User: The target is an RNase H type-1 domain-containing protein from Trifolium, possibly just one domain of it: MPASGWVCLNTDGASKGEAGASGCGGILQHDNGTWLAGFAKFLGNTTAYMAEIWGLYEGLCLARNLGITRLEVQVDSEALVKAIQGSNVGGNMYWNIMKKIQELLNLDWEIRLTHIYREANRCADILANMGSNLAANKMIYEEPPLEVRQVLFDDFRGVSLPRVVLM

The starting design is an 83-residue minibinder: SLFEALEELIRKGDAGAVFLIIQRILVREIKAGPDVLSDEERKLLHAIFKEILRKIEEGEKVDMNSERFKKLKRIVQRIMRAQ

Here is the predicted structure of the unmutated complex.
């Protein structure tokens, strides 16, 4: 469980392959699972990795617009985490958006970026897939959309007791 | 008020709607800032909300005259007043 007062940002991208539509999505939650906001964005025809990058960018923008100052960012792309932490923007087709992400990460806030596995990222995955099917360009959800409600319900009820770390 | 809406939805047993109202109250608490509630009060707030949702889903009656529920009301009033 993140430290008290931290907000968790989970993001993901979705792509149906080179010919299919892509989207991204994400969720902002307080450390106790409280929904702060979510988003889904249509990206058109792009790669899965680009979709994940867009998800991170849009999520950081949303968090900044909400005035969040302590943010734990969680993505399930190890490659994206390494690219960001290594300060390697690549100098390739990702350069413009990766530069914007780096600029956001360097603003006056506390950010921790970590790799997580799929179980903790299911809401973001659902939102990313919703994004790939949007007629509108982007949706911001101030309340949980129906598609993620059951996952959020289960997570909110299932918040664990404090863990004991054993050797 | 948000709390009156919470009470009405608890009476209806609409767990989904109760969850959404709970989320709105918790967003207000976060926006009000870290000094409105103590860490202990914040944990209690969440514990009571989880208990309410569990009871509704399991078909158990929520006792809205209990001391726990009255304390919930006072905590939520402080959150709303801090706006």

What is the site like?

Expert: A helical stretch of the target carries Arg149, Gln150, Leu152, Phe153, Phe156 and Arg157, while its loops supply Ser4, His30 through Thr34, and Pro144. The starting binder has no reliable placement on it. All structures and outcomes here are computed predictions, untested by experiment. Each step mutates the parent, meaning the best binder so far.

User: Does Phe19Tyr with Leu26Ser strengthen binding to the target?

Expert: No, predicted binding gets weaker, and the parent stays. Both mutations make binder helix 2 more polar, but neither design docks convincingly, so contacts cannot explain the result.

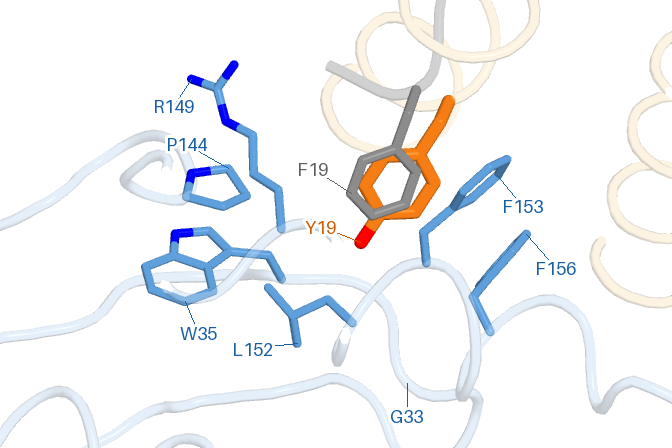
Phe19Tyr, with the old side chain gray, the new one orange, and target residues including Leu152, Phe153 and Phe156 blue. In every panel, a dashed line is a polar contact in that particular model; some don't hold up in repeat predictions, and the text doesn't count them.

User: Can you tell me if Arg24Lys with Asp39Tyr makes this a weaker binder?

Expert: Not weaker; it is predicted to be stronger, in fact, and becomes the parent. The binder now finds a pose, yet neither its Lys24 in helix 2 nor its Tyr39 in helix 3 consistently touches the target. The cause of the gain is unclear.

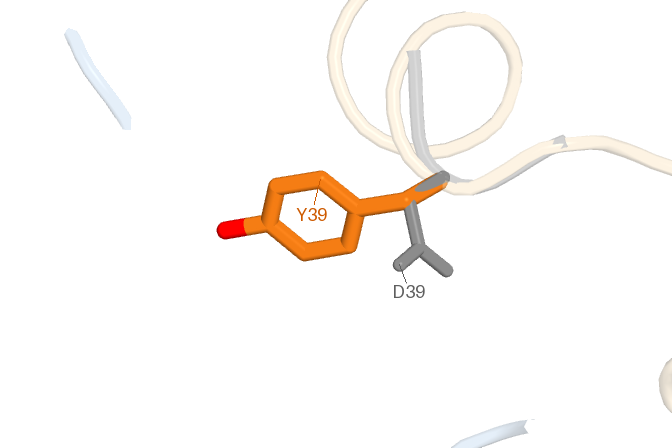
Asp39Tyr, with the old binder laid onto the new pose and no target residue near enough to draw.

User: Pick the right word for the Leu20Phe variant's binding: stronger or weaker?

Expert: Stronger, by prediction, so Phe20 is carried forward. At this helix 2 position, leucine and phenylalanine both only graze target Arg149. An aromatic ring may suit arginine's flat charged group better, though the contacts show no clear difference.

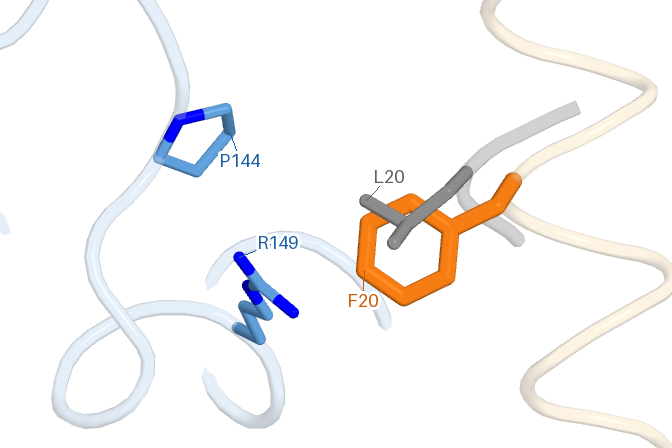
Leu20Phe beside target Pro144 and Arg149.

User: What happens to binding in the Gly16Met variant?

Expert: It is predicted to rise sharply, making this the new parent. Gly16 in binder helix 2 has no lasting contact, whereas methionine lies against target Arg149, Gln150 and Phe153. Binder Phe20 also reaches target Pro144. The flexible, nonpolar side chain probably fills empty space, and replacing glycine may steady the helix.

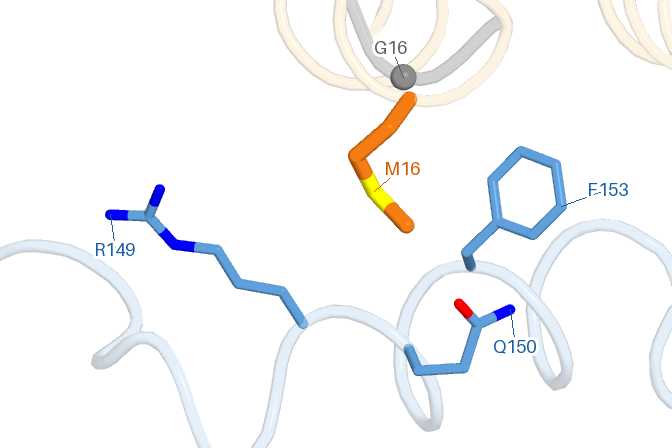
Gly16Met with target Arg149, Gln150 and Phe153.

User: Explain what Arg42Ala does to binding.

Expert: It greatly impairs predicted binding and is dropped. Arg42 in binder helix 3 forms a salt bridge with target Asp31, while alanine makes no regular contact. That charge pair seems to anchor the binder to the target's loop.

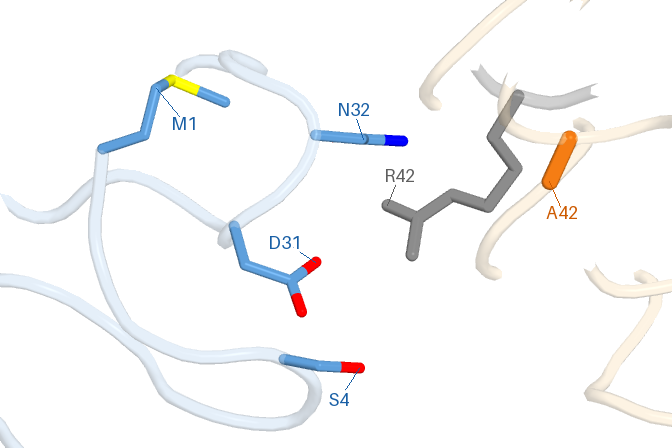
Arg42Ala with target Ser4, Asp31 and Asn32.

User: Do Gln23Met, Phe49Gln and Val76Ala together strengthen binding?

Expert: No, modelled binding gets much weaker, so none is kept. In binder helix 2, Gln23 brushes target Gly33, Thr34 and Phe156, while Met23 rests on target Thr34 and Trp35. In helix 3, Gln49 still meets target Phe156, but without an aromatic ring. Position 76 in helix 4 has no steady contact either way. The pose moves: binder Lys31 gains a salt bridge to target Glu142, but binder Ala15 loses target Phe153, and binder Leu26 loses target Asn32 and Thr34. No single mutation can be blamed from this step.

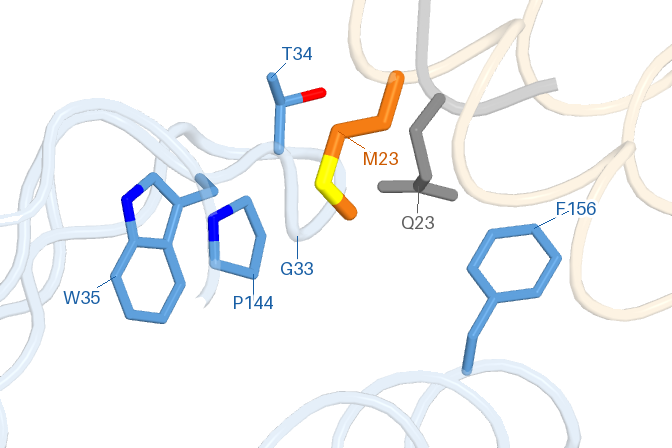
Gln23Met with target Gly33, Thr34, Trp35 and Phe156.

User: Would Glu57Ser make this a weaker binder?

Expert: Not weaker, just about equivalent in the predictions, and the parent stays. Glu57 in binder helix 3 touches target Phe153 and forms a salt bridge with target Arg157. Serine instead hydrogen-bonds to that arginine, and binder Tyr39 picks up target Met1, which together may compensate.

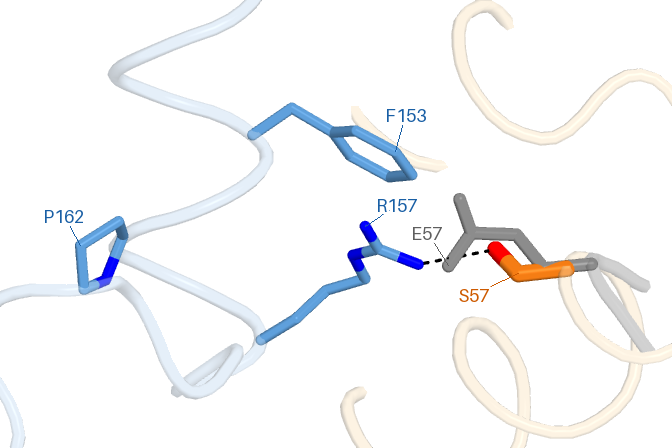
Glu57Ser with target Phe153, Arg157 and Pro162.

User: Stronger or weaker: which fits Ile30Val, Leu53Trp and Arg54Glu combined?

Expert: Much weaker, as computed, and they are discarded. In the parent, Ile30 of helix 2 contacts target His30 and Asn32. Its helix 3 sets Leu53 against target Phe153 and Phe156, while its Arg54 has no steady partner. The variant has no dependable pose. Tryptophan may be too bulky here, but its effect is not isolated.

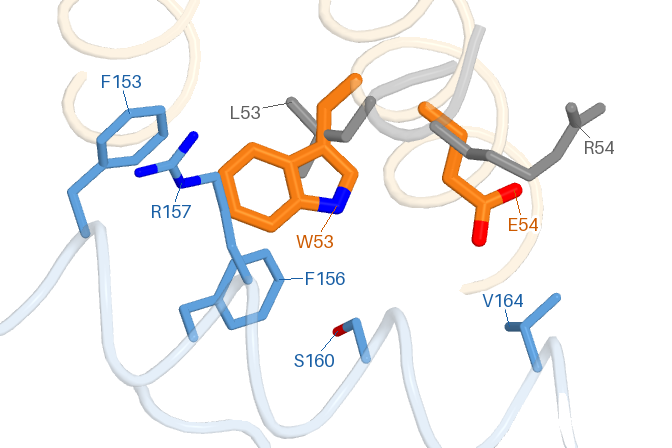
Leu53Trp and Arg54Glu with target Phe153, Phe156 and Arg157.

User: What happens with just Gln23Met and Phe49Gln?

Expert: Predicted binding falls steeply, so the parent is unchanged. The binder no longer settles on the target, showing that this pair does harm without Val76Ala. One plausible cause is putting a polar amide where binder Phe49 meets the ring of target Phe156.

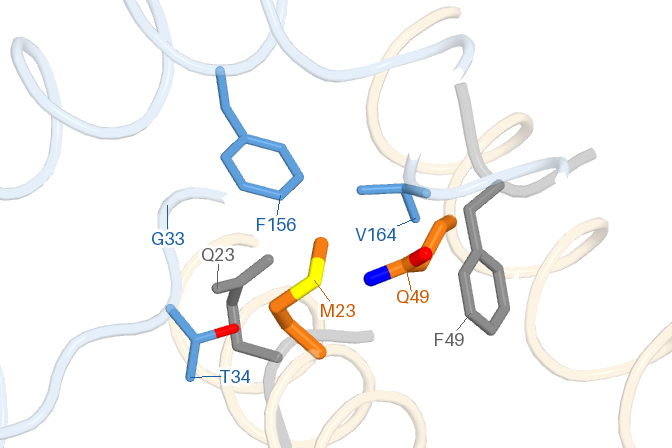
Gln23Met and Phe49Gln with target Gly33, Thr34 and Phe156.

User: Explain what Leu53Trp, Arg54His and Glu57Ser do together.

Expert: They severely impair modelled binding and are not kept. The parent's helix 3 contacts with target Phe153, Phe156 and Arg157 give way to an uncertain placement. Glu57Ser alone is tolerated, so suspicion falls on crowding by tryptophan, although binder position 54 also changes in both tryptophan variants.

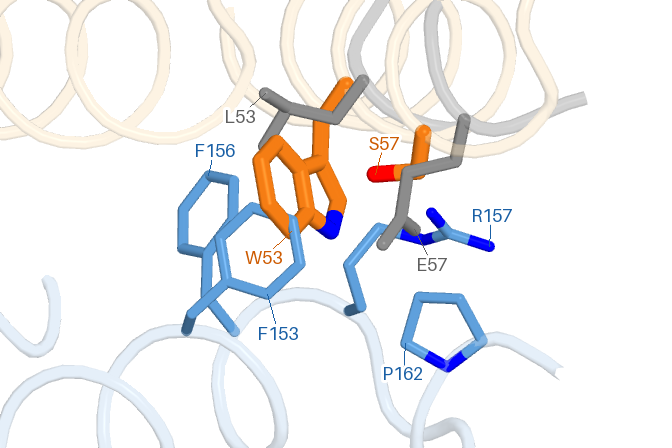
Leu53Trp and Glu57Ser, with the variant laid onto the parent's pose beside target Phe153, Phe156 and Arg157.

User: Does Leu53Ala strengthen binding?

Expert: No, predicted binding gets weaker, and leucine stays. Alanine keeps the contact with target Phe156 but loses target Phe153. Binder Leu26 also comes off target Phe156, and binder Glu57 loses its salt bridge. Alanine appears too short to span both target rings.

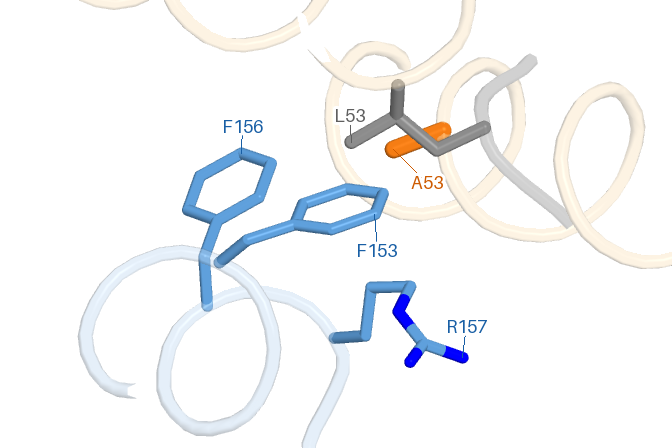
Leu53Ala with target Phe153, Phe156 and Arg157.

User: I wonder whether Leu53His makes this a weaker binder.

Expert: Yes, a far weaker one in the predictions, so it is dropped. Histidine also keeps target Phe156 and loses Phe153. The binder shifts, bringing its Phe20 onto target Leu152 but pulling its Ala15 from target Phe153 and its Leu26 from target Asn32 and Phe156. A polar, flat ring probably fits this greasy patch less well than leucine.

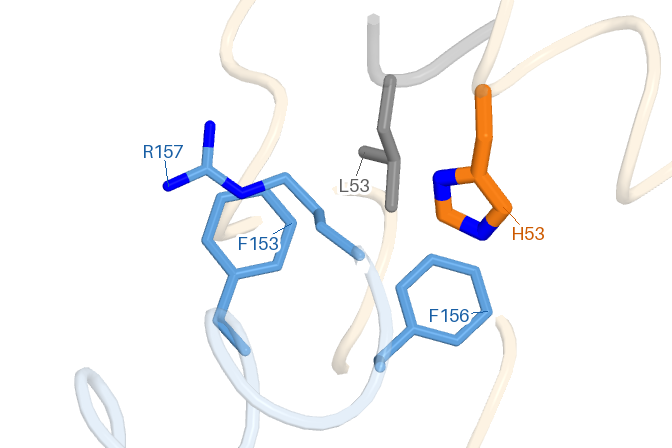
Leu53His with target Phe153, Phe156 and Arg157.

User: Pick the word for Gln23Met, Lys43Arg and Lys50Gln together: stronger or weaker?

Expert: Stronger, as modelled, and all three enter the parent. Binder Met23 nestles against target Thr34 and Phe156, which glutamine only skims. In binder helix 3, Gln50 keeps lysine's contact with target Phe156 and adds a hydrogen bond to its backbone. Binder position 43 has no stable contact before or after, and binder Met16 loses target Arg149. The new packing or the hydrogen bond could explain the gain. Met23's presence here also suggests that Phe49Gln drives the earlier losses.

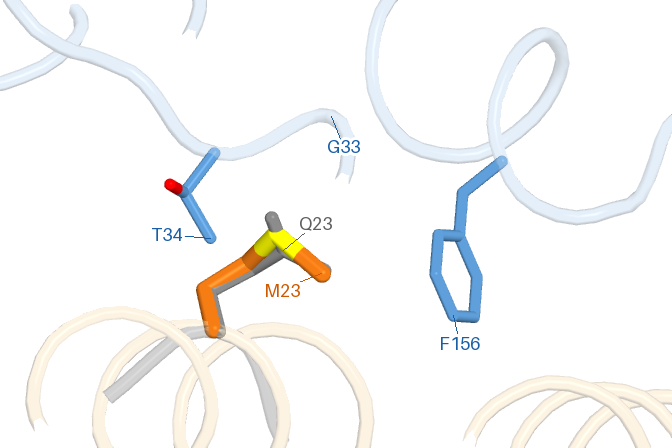
Gln23Met with target Gly33, Thr34 and Phe156.

User: What happens to binding in the Phe49Met variant?

Expert: It is expected to drop greatly, so phenylalanine stays. Binder Phe49 sits against target Phe156, and with methionine no trustworthy pose remains. Since methionine is also nonpolar, the ring's shape or aromatic character seems to matter.

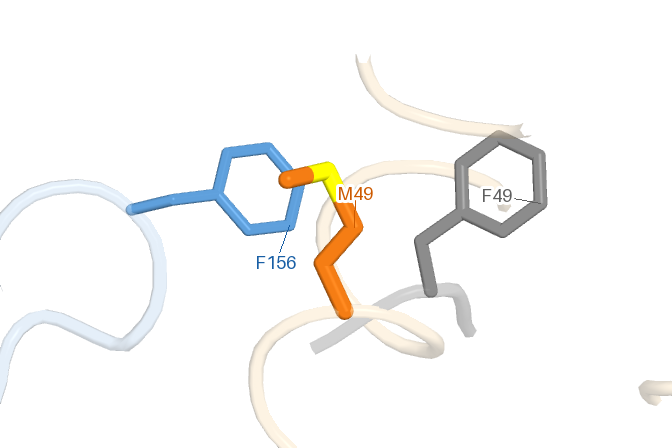
Phe49Met, with the variant laid onto the parent's pose beside target Phe156.

User: Explain what Arg42Trp with Leu53Ala does.

Expert: The pair badly impairs predicted binding and is discarded. Binder Arg42 pairs with target Asp31, and binder Leu53 now touches target Phe153, Phe156 and Arg157, but the variant cannot be placed reliably. Both anchors probably suffer, in line with the single alanine mutations.

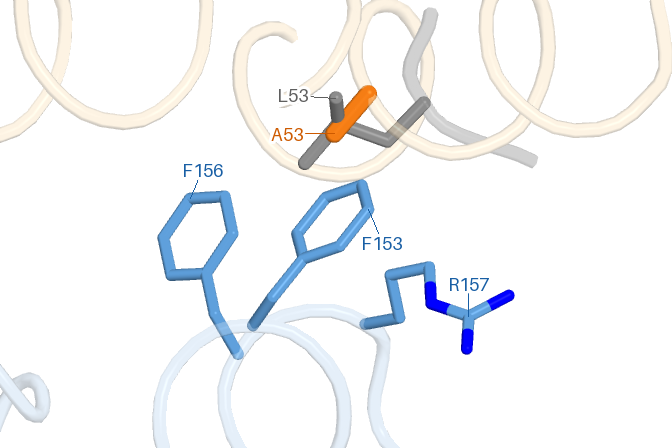
Leu53Ala beside target Phe153, Phe156 and Arg157.

User: Does Leu26Gln with Gln50Glu strengthen binding?

Expert: No, computed binding gets much weaker, and the parent stands. Binder Leu26 has a backbone hydrogen bond with target Asn32 and lies against target Thr34 and Phe156, whereas glutamine only hydrogen-bonds to Thr34. Binder residue 50 trades its packing and hydrogen bond at target Phe156 for contact with target Val165. The pose shifts, and despite some new contacts, binder Ile22 and Met23 also leave target Phe156. Uncovering that ring is a plausible cause.

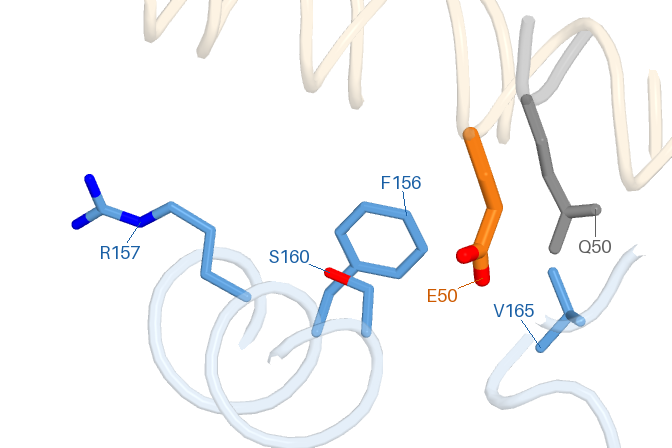
Gln50Glu with target Phe156, Arg157, Ser160 and Val165.

User: Can you tell me if Phe20Leu with Glu57Tyr makes a weaker binder?

Expert: Yes, much weaker by prediction, so neither is kept. Binder Leu20 still meets target Arg149. Binder Tyr57 still touches target Phe153 and Arg157 but cannot form the salt bridge, and binder Glu29 loses its hydrogen bond to target Asn32. Serine gives up that bridge harmlessly, so tyrosine's bulk or the reversal of Leu20Phe is a likelier explanation.

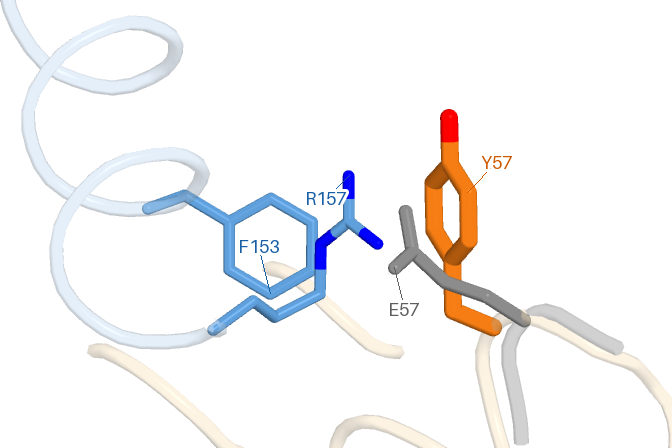
Glu57Tyr with target Phe153 and Arg157.

User: Stronger or weaker for Ala15Lys, Ile30Ser and Glu57His?

Expert: Weaker, the predictions say, and the parent stays. Lys15 in binder helix 2 keeps alanine's contact with target Phe153. Binder Ser30 merely grazes target Asn32, where isoleucine rests on both His30 and Asn32. Binder His57 keeps glutamate's packing without its salt bridge. Reduced loop contact may contribute, despite new contacts with target Leu161 and Val164, but the mutations' effects cannot be separated.

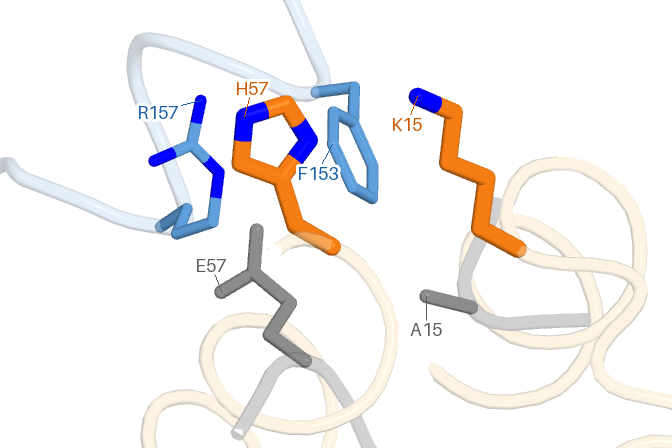
Glu57His and Ala15Lys with target Phe153 and Arg157.

User: Which design is best overall?

Expert: The one carrying Gly16Met, Leu20Phe, Gln23Met, Arg24Lys, Asp39Tyr, Lys43Arg and Lys50Gln. It has a confidently modelled interface and far better predicted binding than the start.

Its sequence is: SLFEALEELIRKGDAMAVFFIIMKILVREIKAGPDVLSYEERRLLHAIFQEILRKIEEGEKVDMNSERFKKLKRIVQRIMRAQ

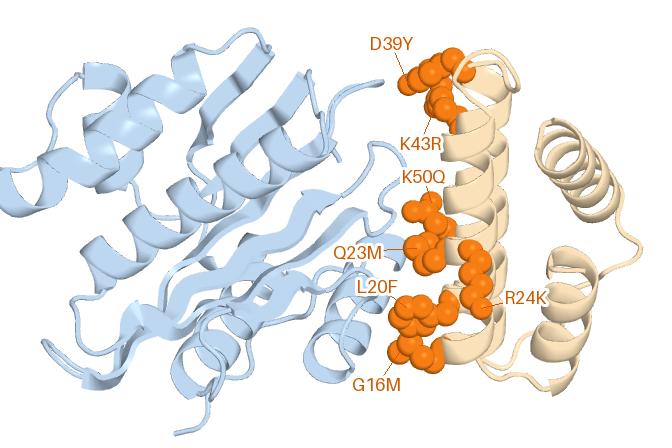
The whole final complex, with the target pale blue, the binder pale orange and side chains that differ from the start as orange spheres.

User: What does this target want from a binder?

Expert: The predictions favor nonpolar cover over target Phe153 and Phe156 from binder helices 2 and 3. On the binder, that means methionine at 16, an aromatic ring at 49 and leucine at 53, supported by Phe19, Ile22 and Leu26. They also favor binder Phe20 beside target Arg149 and binder Arg42 opposite target Asp31. Binder Met23, Ile30 and Gln50 look useful, though only from combined mutations, while position 57 accepts glutamate or serine.

They disfavor removing the binder's charge at 42, replacing its ring at 49, or making 53 smaller or polar. Less certainly, they warn against polar side chains at 26 and 30 and bulky rings at 53 and 57.